The target was a bacterial NIPSNAP domain-containing protein.

Target sequence: MKAKVVEKVKFAPGKWKEAGALMKNFMEMAQKQGFPPVKIYGFISGGDVVQTLNFVTDWDSLGNMETVMDKMFSDPRMLEMMEKWSNVVESHEVSILKELSPEELGM

Starting nanobody, numbered sequentially along the chain: QVQLQESGGGLVEAGGSLRLSCLGSGLTDDLRIMGWFRQAPGKEREFVASITWSDGPTNYADSVKGRFTISRDNAKNTVYLQMSSLKPEDTAVYYCAGVDYSFDMVWGQGTQVTVSS

Co-folded model of the target and the binder:
Amino acid sequence: MKAKVVEKVKFAPGKWKEAGALMKNFMEMAQKQGFPPVKIYGFISGGDVVQTLNFVTDWDSLGNMETVMDKMFSDPRMLEMMEKWSNVVESHEVSILKELSPEELGM
Amino acid sequence: QVQLQESGGGLVEAGGSLRLSCLGSGLTDDLRIMGWFRQAPGKEREFVASITWSDGPTNYADSVKGRFTISRDNAKNTVYLQMSSLKPEDTAVYYCAGVDYSFDMVWGQGTQVTVSS
């Protein structure tokens, strides 16, 4: 089953430069671990347009996503990285979305 | 809900040893990486050691390499920190922590370690 993962991250005030360095490290690790290309979106309107980003990845299957996430969380350096991340973000929400066809909706 | 509880802290003379334990309860199998941080009075919290699930790879802060050993007993839902050759600079509150795929940290309440000279 294909999945779209949206990670909505709201950054703490005044932490943008530190957050930027950590994001670079996470993105490099993700690429090495087999993450699909990451698309980054900011808000133009609605929601929280200040210091909030959406990181979007498209996965061919939930099984592949689980395998890649297992590899990423097999690096013991992740604990220290996550602690640093917790100091620069206000929230990090993960949503896993399934694309629905008109047929699945009875259309 | 996952909860972490540290034990084994106390007062020890420099050069001595202590073993800290971190007992997990709840869905601890979801914690893929666990480890220890410490915070001394007036200082920022710092990383000490981490271990992946099922006795996988470990990581240590440079300041504790060769003196501290982290281990994990999944059957007991427990993570250990064996501390040896303790120094006054190791005096701190030690916190157990874990992380899973939700990118949320789970923290224990801390245990005090005091190393006297």
């Amino acid at each position: 089953m294909k999945a779209k993962v949206v990670e909505k991250v709201k950054f703490a005030p005044g932490k943008w430069k530190e957050a930027g360095a950590l994001m670079k490290n996470f993105m490099e690790m993700a690429q090495k671990q087999g993450f699909p290309p990451v698309k980054i979106y900011g808000f133009i309107s609605g929601g929280d347009v200040v210091q909030t980003l959406n990181f979007v990845t498209d996965w061919d299957s939930l099984g592949n996503m689980e395998t890649v996430m297992d590899k990423m969380f097999s690096d013991p350096r992740m604990l220290e990285m996550m602690e640093k991340w917790s100091n620069v973000v206000e929230s990090h929400e993960v949503s896993i979305l399934k694309e629905l066809s008109p047929e699945e909706l009875g259309m | 809900q996952v909860q972490l509880q540290e034990s084994g802290g106390g007062l020890v003379e420099a050069g001595g040893s202590l073993r800290l334990s971190c007992l997990g309860s709840g869905l601890t199998d979801d914690l893929r990486i666990m480890g220890w941080f410490r915070q001394a009075p007036g200082k920022e919290r710092e990383f000490v050691a981490s271990i992946t699930w099922s006795d996988g790879p470990t990581n240590y802060a440079d300041s504790v390499k060769g003196r501290f050993t982290i281990s994990r007993d999944n059957a007991k839902n427990t993570v250990y920190l064996q501390m040896s050759s303790l120094k006054p600079e190791d005096t701190a509150v030690y916190y157990c922590a874990g992380v899973d795929y939700s990118f949320d940290m789970v923290w224990g309440q801390g245990t005090q370690v005091t190393v006297s000279s």

All structures and binding effects here were computed rather than measured, and they may be mistaken.

## Round 1: positions 35, 99 and 103

After G35→K + V99→G + F103→S, predicted affinity was far lower, and the starting design was kept. In the nanobody's CDR3, V99 had lain against target F73, L79 and M82, and F103 against M69, F73, M82 and H92. The variant could not be placed reliably. Trimming both side chains while putting a charge near target L79 probably spoiled a hydrophobic interface.

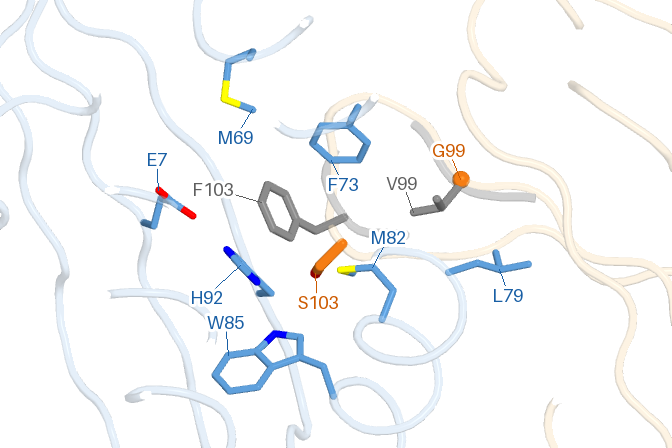
F103→S and V99→G laid onto the earlier pose near target F73, L79 and M82, with old side chains gray, new ones orange and target residues blue. Each close-up shows one of several predicted models, with close polar atoms joined by dashes; a bond that most other predictions lack is treated as absent in the text.

## Round 2: positions 54 and 102

As a result of S54→R + S102→N, predicted affinity was neither gained nor lost, and the swaps were set aside. Position 54 in CDR2 made no lasting contact either way, and N102 only grazed target H92 and V94. H92 gained a hydrogen bond from binder D104 but lost touch with binder F103.

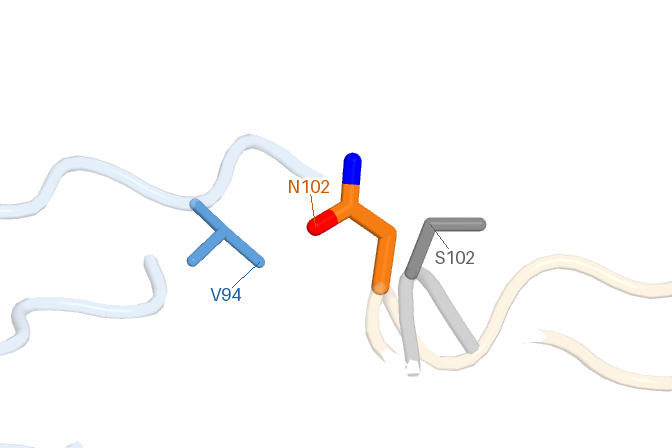
S102→N beside target V94.

## Round 3: positions 32, 97 and 101

The mutant R32→P + A97→L + Y101→R had greatly diminished predicted binding and was discarded. R32 in CDR1 had rested on target F73, A97 had brushed L79, and Y101 had covered M69, D70 and F73 while hydrogen-bonding to D70. None of the replacements engaged the target, and the salt bridge from binder R45 to target E83 also disappeared.

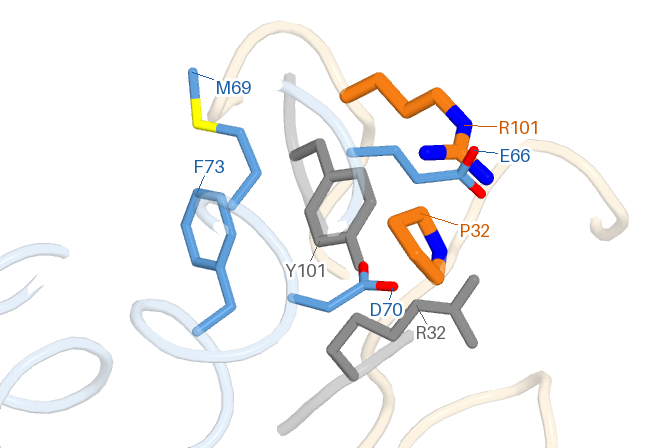
Y101→R and R32→P near target E66, M69, D70 and F73.

## Round 4: positions 35, 97 and 103

After G35→Y + A97→S + F103→L, modelled affinity fell far below that of the starting design, which stayed. No dependable complex emerged. G35 and A97 had both sat at the edge of target L79, where a tyrosine may have lacked room, although the ring at binder position 103 had been removed too.

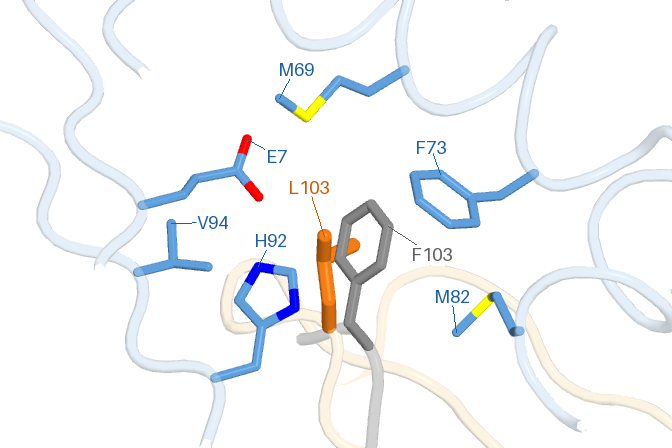
F103→L among target M69, F73, M82 and H92.

## Round 5: positions 32, 101 and 105

R32→V + Y101→V + M105→N cost a great deal of predicted affinity and was dropped. The model found no convincing placement. R32 and Y101 had both met target F73, and M105 had lain along L79, M82 and E83, so the shorter replacements probably left much of this helical surface uncovered.

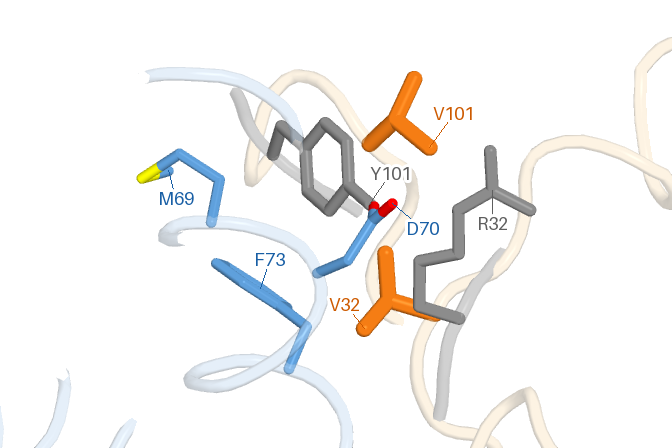
Y101→V and R32→V laid onto the earlier pose near target M69, D70 and F73.

## Round 6: positions 33 and 103

In the mutant I33→W + F103→R, predicted binding was greatly diminished, and it was not kept. R103 retained the phenylalanine's partners and added a salt bridge to target E7. W33, however, reached toward target M69 and D70 and left M78, while binder R32 lost F73 and binder S50 lost P76 and L79. The large indole may have disturbed its neighbours.

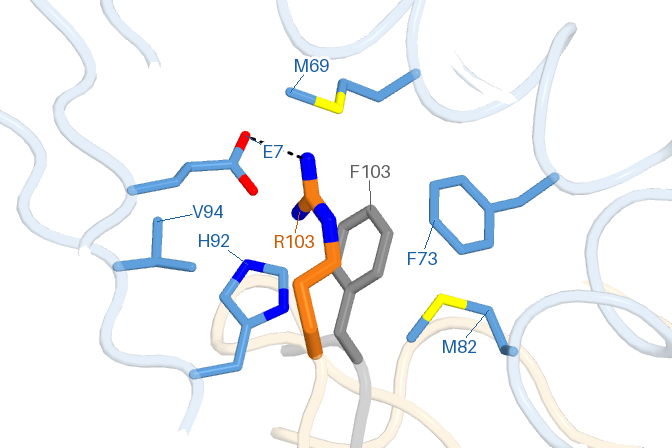
F103→R near target E7, M69, F73 and M82.

## Round 7: positions 35, 102 and 103

After G35→L + S102→T + F103→L, predicted affinity was far lower, with no trustworthy binding arrangement, so the starting design remained. Position 35, beside target L79, had now fared badly with charged, aromatic and aliphatic side chains. That suggested little room there, but F103 had changed each time as well.

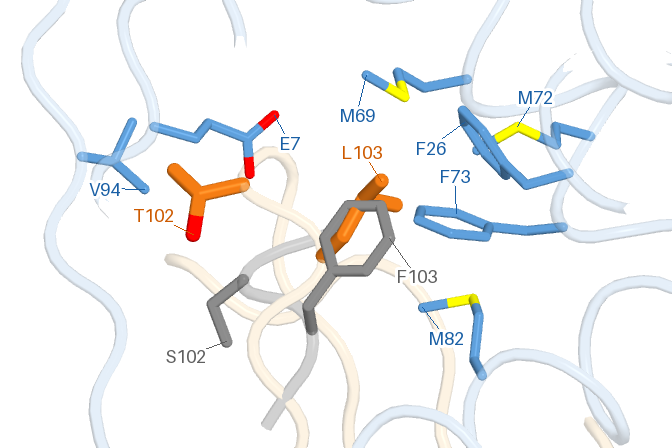
F103→L and S102→T near target M69, F73, M82 and V94.

## Round 8: positions 33, 100 and 101

As a result of I33→S + D100→N + Y101→H, predicted affinity was lost, and the swaps were rejected. S33 traded hydrophobic contact with target F73 and M78 for a hydrogen bond to the F73 backbone and contact with S74. N100 lost a faint touch on F73, and H101 left the tyrosine's partners to bond with target E66. The new polar contacts apparently did not repay the lost packing.

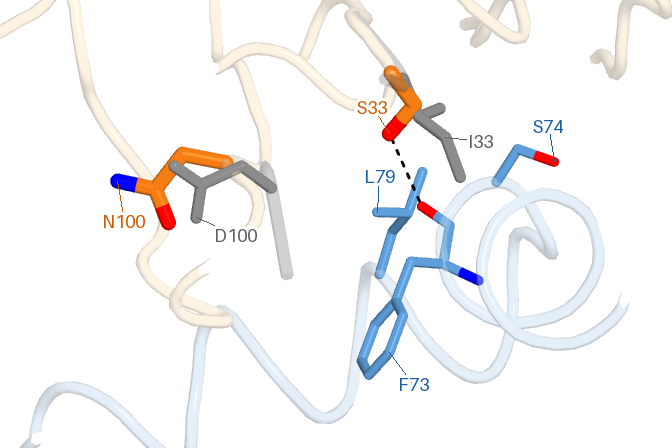
I33→S and D100→N near target F73, S74 and L79, with the old binder laid onto the new pose.

## Round 9: positions 101 and 102

The mutant Y101→R + S102→N showed enhanced predicted binding and became the best design so far. R101 gave up target M69, D70 and F73 for a salt bridge with E66. The backbone of N102 hydrogen-bonded to target H92, as did binder D104. A long cation plausibly suited this acidic stretch of helix. Both swaps had appeared earlier without a gain, so their value seemed to depend on the accompanying changes.

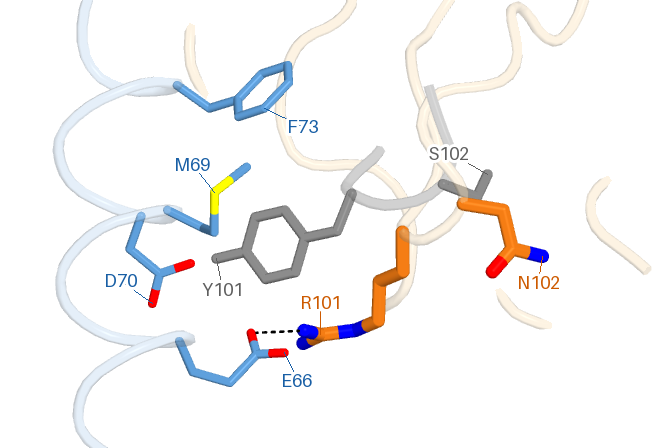
Y101→R and S102→N near target E66, M69, D70 and F73.

## Round 10: positions 33, 50 and 105

After I33→F + S50→M + M105→L, predicted affinity was far below that of the best design so far, which stood. F33 moved from target P76, M78 and L79 to D70, F73 and S74, and M50 lost the serine's hydrogen bond to the P76 backbone. L105 kept target M82 and E83. The nanobody shifted, perhaps pushed by the added bulk at 33 and 50.

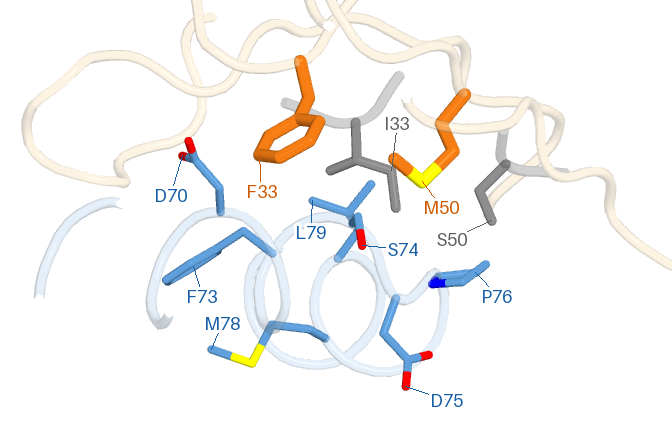
I33→F and S50→M near target F73, S74, P76 and L79.

## Round 11: positions 54, 55 and 104

As a result of S54→R + D55→I + D104→N, predicted affinity was gained, and all were carried forward. R54 exchanged a hydrogen bond to target S74 for a salt bridge with D70, which I55 also touched. N104 bonded to the backbone of target H92. Removing aspartates probably eased repulsion from an acidic surface, and losing D55 may have freed R54 to make the bridge it lacked in round 2.

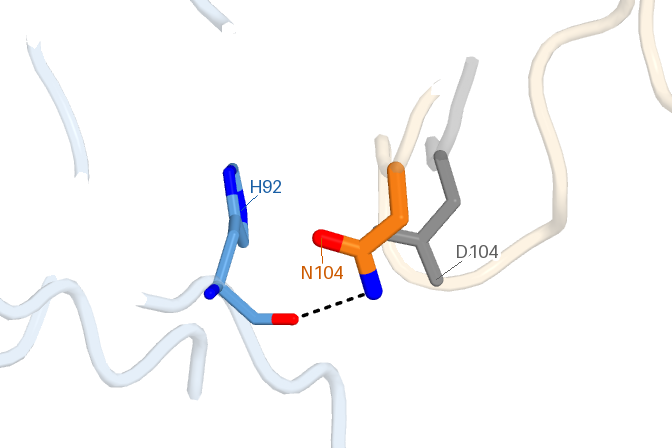
D104→N beside target H92.

## Round 12: positions 33 and 101

The mutant I33→K + R101→K had diminished predicted binding and was set aside. K33 hydrogen-bonded to the backbone of target F73 and D75 and touched M78, but left L79. K101 lost the salt bridge to target E66 and merely grazed V94. Positive charge alone seemed insufficient at 101, where arginine offered longer reach and a broader bonding group.

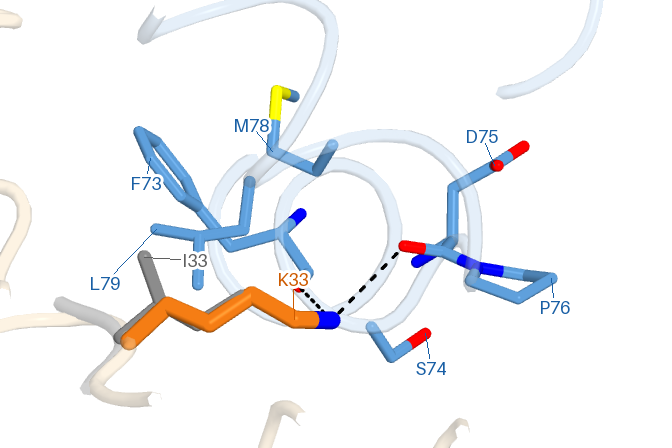
I33→K near target F73, D75, M78 and L79.

## Round 13: positions 32, 33 and 59

After R32→Q + I33→L + N59→K, modelled affinity was lower, so the round 11 design stayed. Q32 kept target F73 but lost M69 and the salt bridge to E66, and binder R101 lost its bridge too. L33 touched target M78 instead of L79. K59 swapped a hydrogen bond to the S74 backbone for a bridge to target E80, which apparently did not compensate.

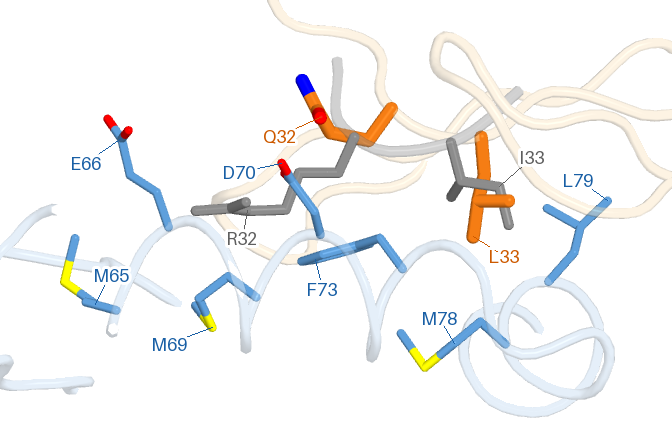
I33→L and R32→Q near target E66, M69, F73 and L79.

## Round 14: positions 33, 52 and 105

I33→T + T52→M + M105→I brought a large loss of predicted affinity and went no further. T33 held only a hydrogen bond to the backbone of target F73, and M52 lost F73 altogether. I105 kept target E83 but not L79, M82 or S86. The flexible methionine at 105 had probably followed that helix better than a short, branched side chain could.

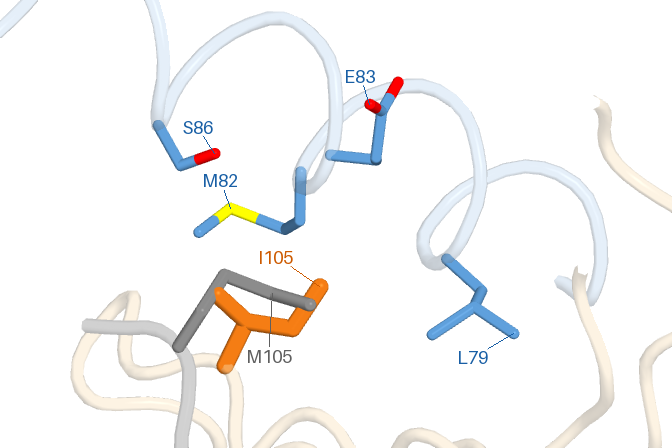
M105→I near target L79, M82, E83 and S86.

## Round 15: positions 30, 57 and 103

In the mutant D30→S + P57→V + F103→N, predicted binding was enhanced, making it the best design so far. Position 30 stayed clear of the target, and V57 met target S74 as the proline had. N103 gave up target M69, F73 and V94, kept M82 and H92, and hydrogen-bonded to E7. That bond may have suited a partly polar site, though the removed negative charge or a more flexible CDR2 could also have contributed.

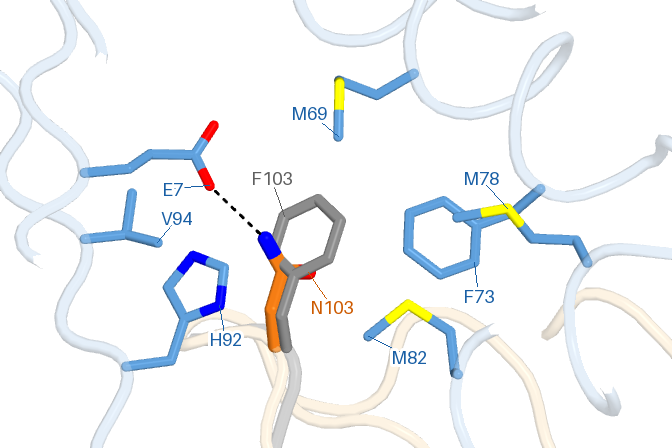
F103→N near target E7, F73, M82 and H92.

## Round 16: positions 29 and 32

After D29→S + R32→N, predicted affinity was about the same, and the round 15 design was retained. Position 29 had no steady partner before or after. N32 kept target F73 but lost M69 and E66, and the bridge from binder R101 to E66 vanished too. The contacts did not explain why this cost so little.

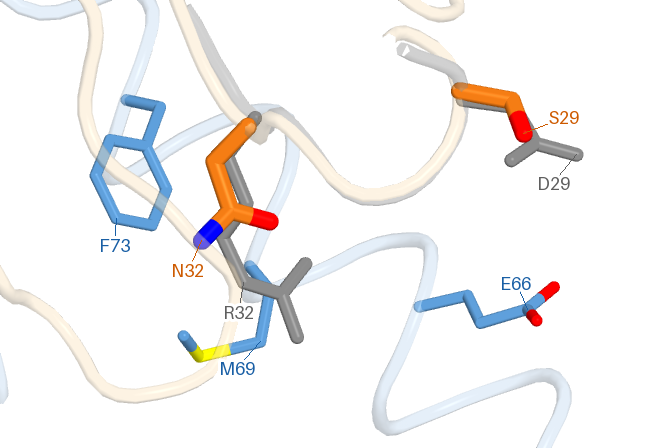
R32→N and D29→S near target E66, M69 and F73.

## Round 17: positions 50 and 57

As a result of S50→V + V57→H, much predicted affinity was lost, and neither swap was kept. V50 still met target L79, while H57 only skimmed S74. Binder R32, F37 and T52 lost target E66, E80 and F73, respectively, suggesting that larger side chains in CDR2 had unsettled the wider fit.

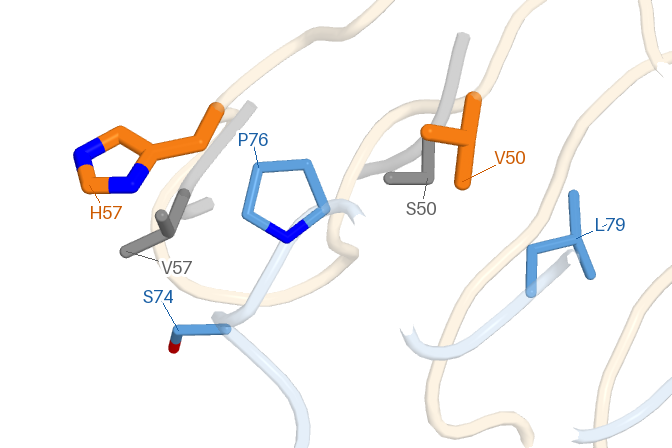
S50→V and V57→H near target S74, P76 and L79.

## Round 18: positions 33 and 103

The mutant I33→V + N103→Y showed diminished predicted binding and was rejected. V33 kept target F73 but no longer reached L79. Y103 spread over target M69, F73 and V94 as well as the asparagine's partners, yet made no hydrogen bond to E7. Either loss could have outweighed the broader contact.

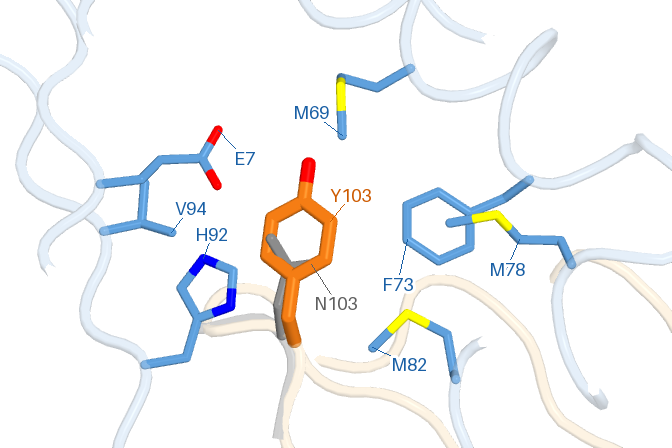
N103→Y among target E7, M69, F73, M82 and V94.

## Round 19: positions 33, 99 and 102

After I33→L + V99→F + N102→T, predicted affinity was far lower, and the swaps were discarded. F99 added target M78 and L79 to the valine's partners, while L33 lost F73, perhaps crowded by the new ring. T102 lost both the contact with target E93 and the hydrogen bond to the V94 backbone.

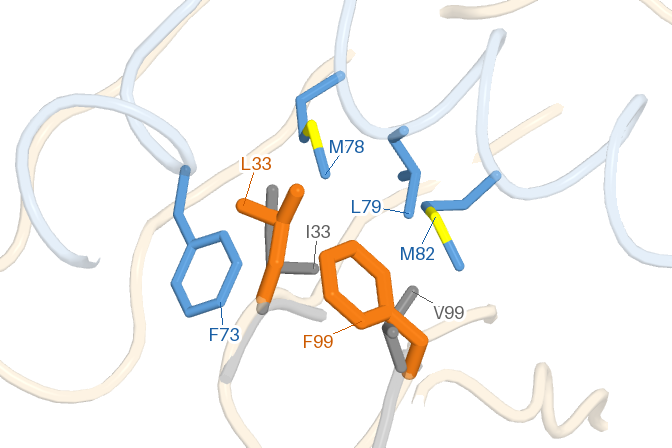
V99→F and I33→L near target F73, M78, L79 and M82.

## What the predictions favored

The best design overall came from round 15 and carried D30→S + S54→R + D55→I + P57→V + Y101→R + S102→N + F103→N + D104→N. It was predicted to bind far better than the starting nanobody, with a confidently modelled interface.

Final sequence: QVQLQESGGGLVEAGGSLRLSCLGSGLTDSLRIMGWFRQAPGKEREFVASITWRIGVTNYADSVKGRFTISRDNAKNTVYLQMSSLKPEDTAVYYCAGVDRNNNMVWGQGTQVTVSS

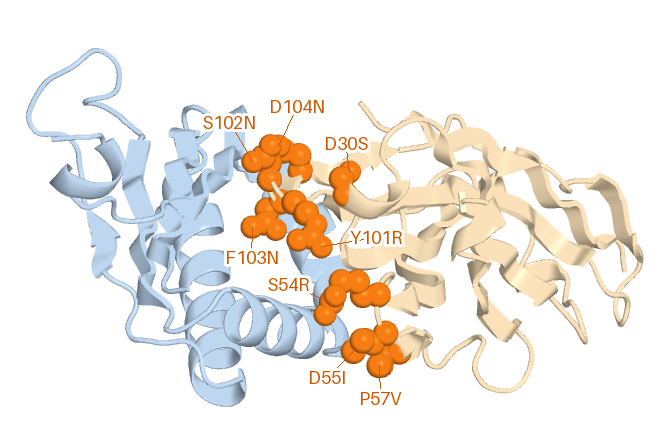
The whole final complex, with the target pale blue, the binder pale orange and side chains that differ from the start as orange spheres.

The predictions favored covering target F73, L79 and M82 with moderately sized hydrophobic side chains, namely binder I33, V99 and M105, supported by framework F37 and F47. Every variant that replaced I33 fared worse, although no swap was ever tested alone.

Around that core, they favored arginines facing the target's acidic residues: binder R101 at E66, R54 at D70 and R45 at E83. Binder R32 also reached E66 but appeared more replaceable. Along the target's strands, they favored neutral hydrogen-bonding side chains, with binder N102, N103 and N104 bonding to the V94 backbone, E7 and the H92 backbone, respectively.

They weighed against added bulk at binder positions 35, 50 and 99, against shortening the hydrophobic side chains of the core, and, more tentatively, against aspartates near this acidic surface.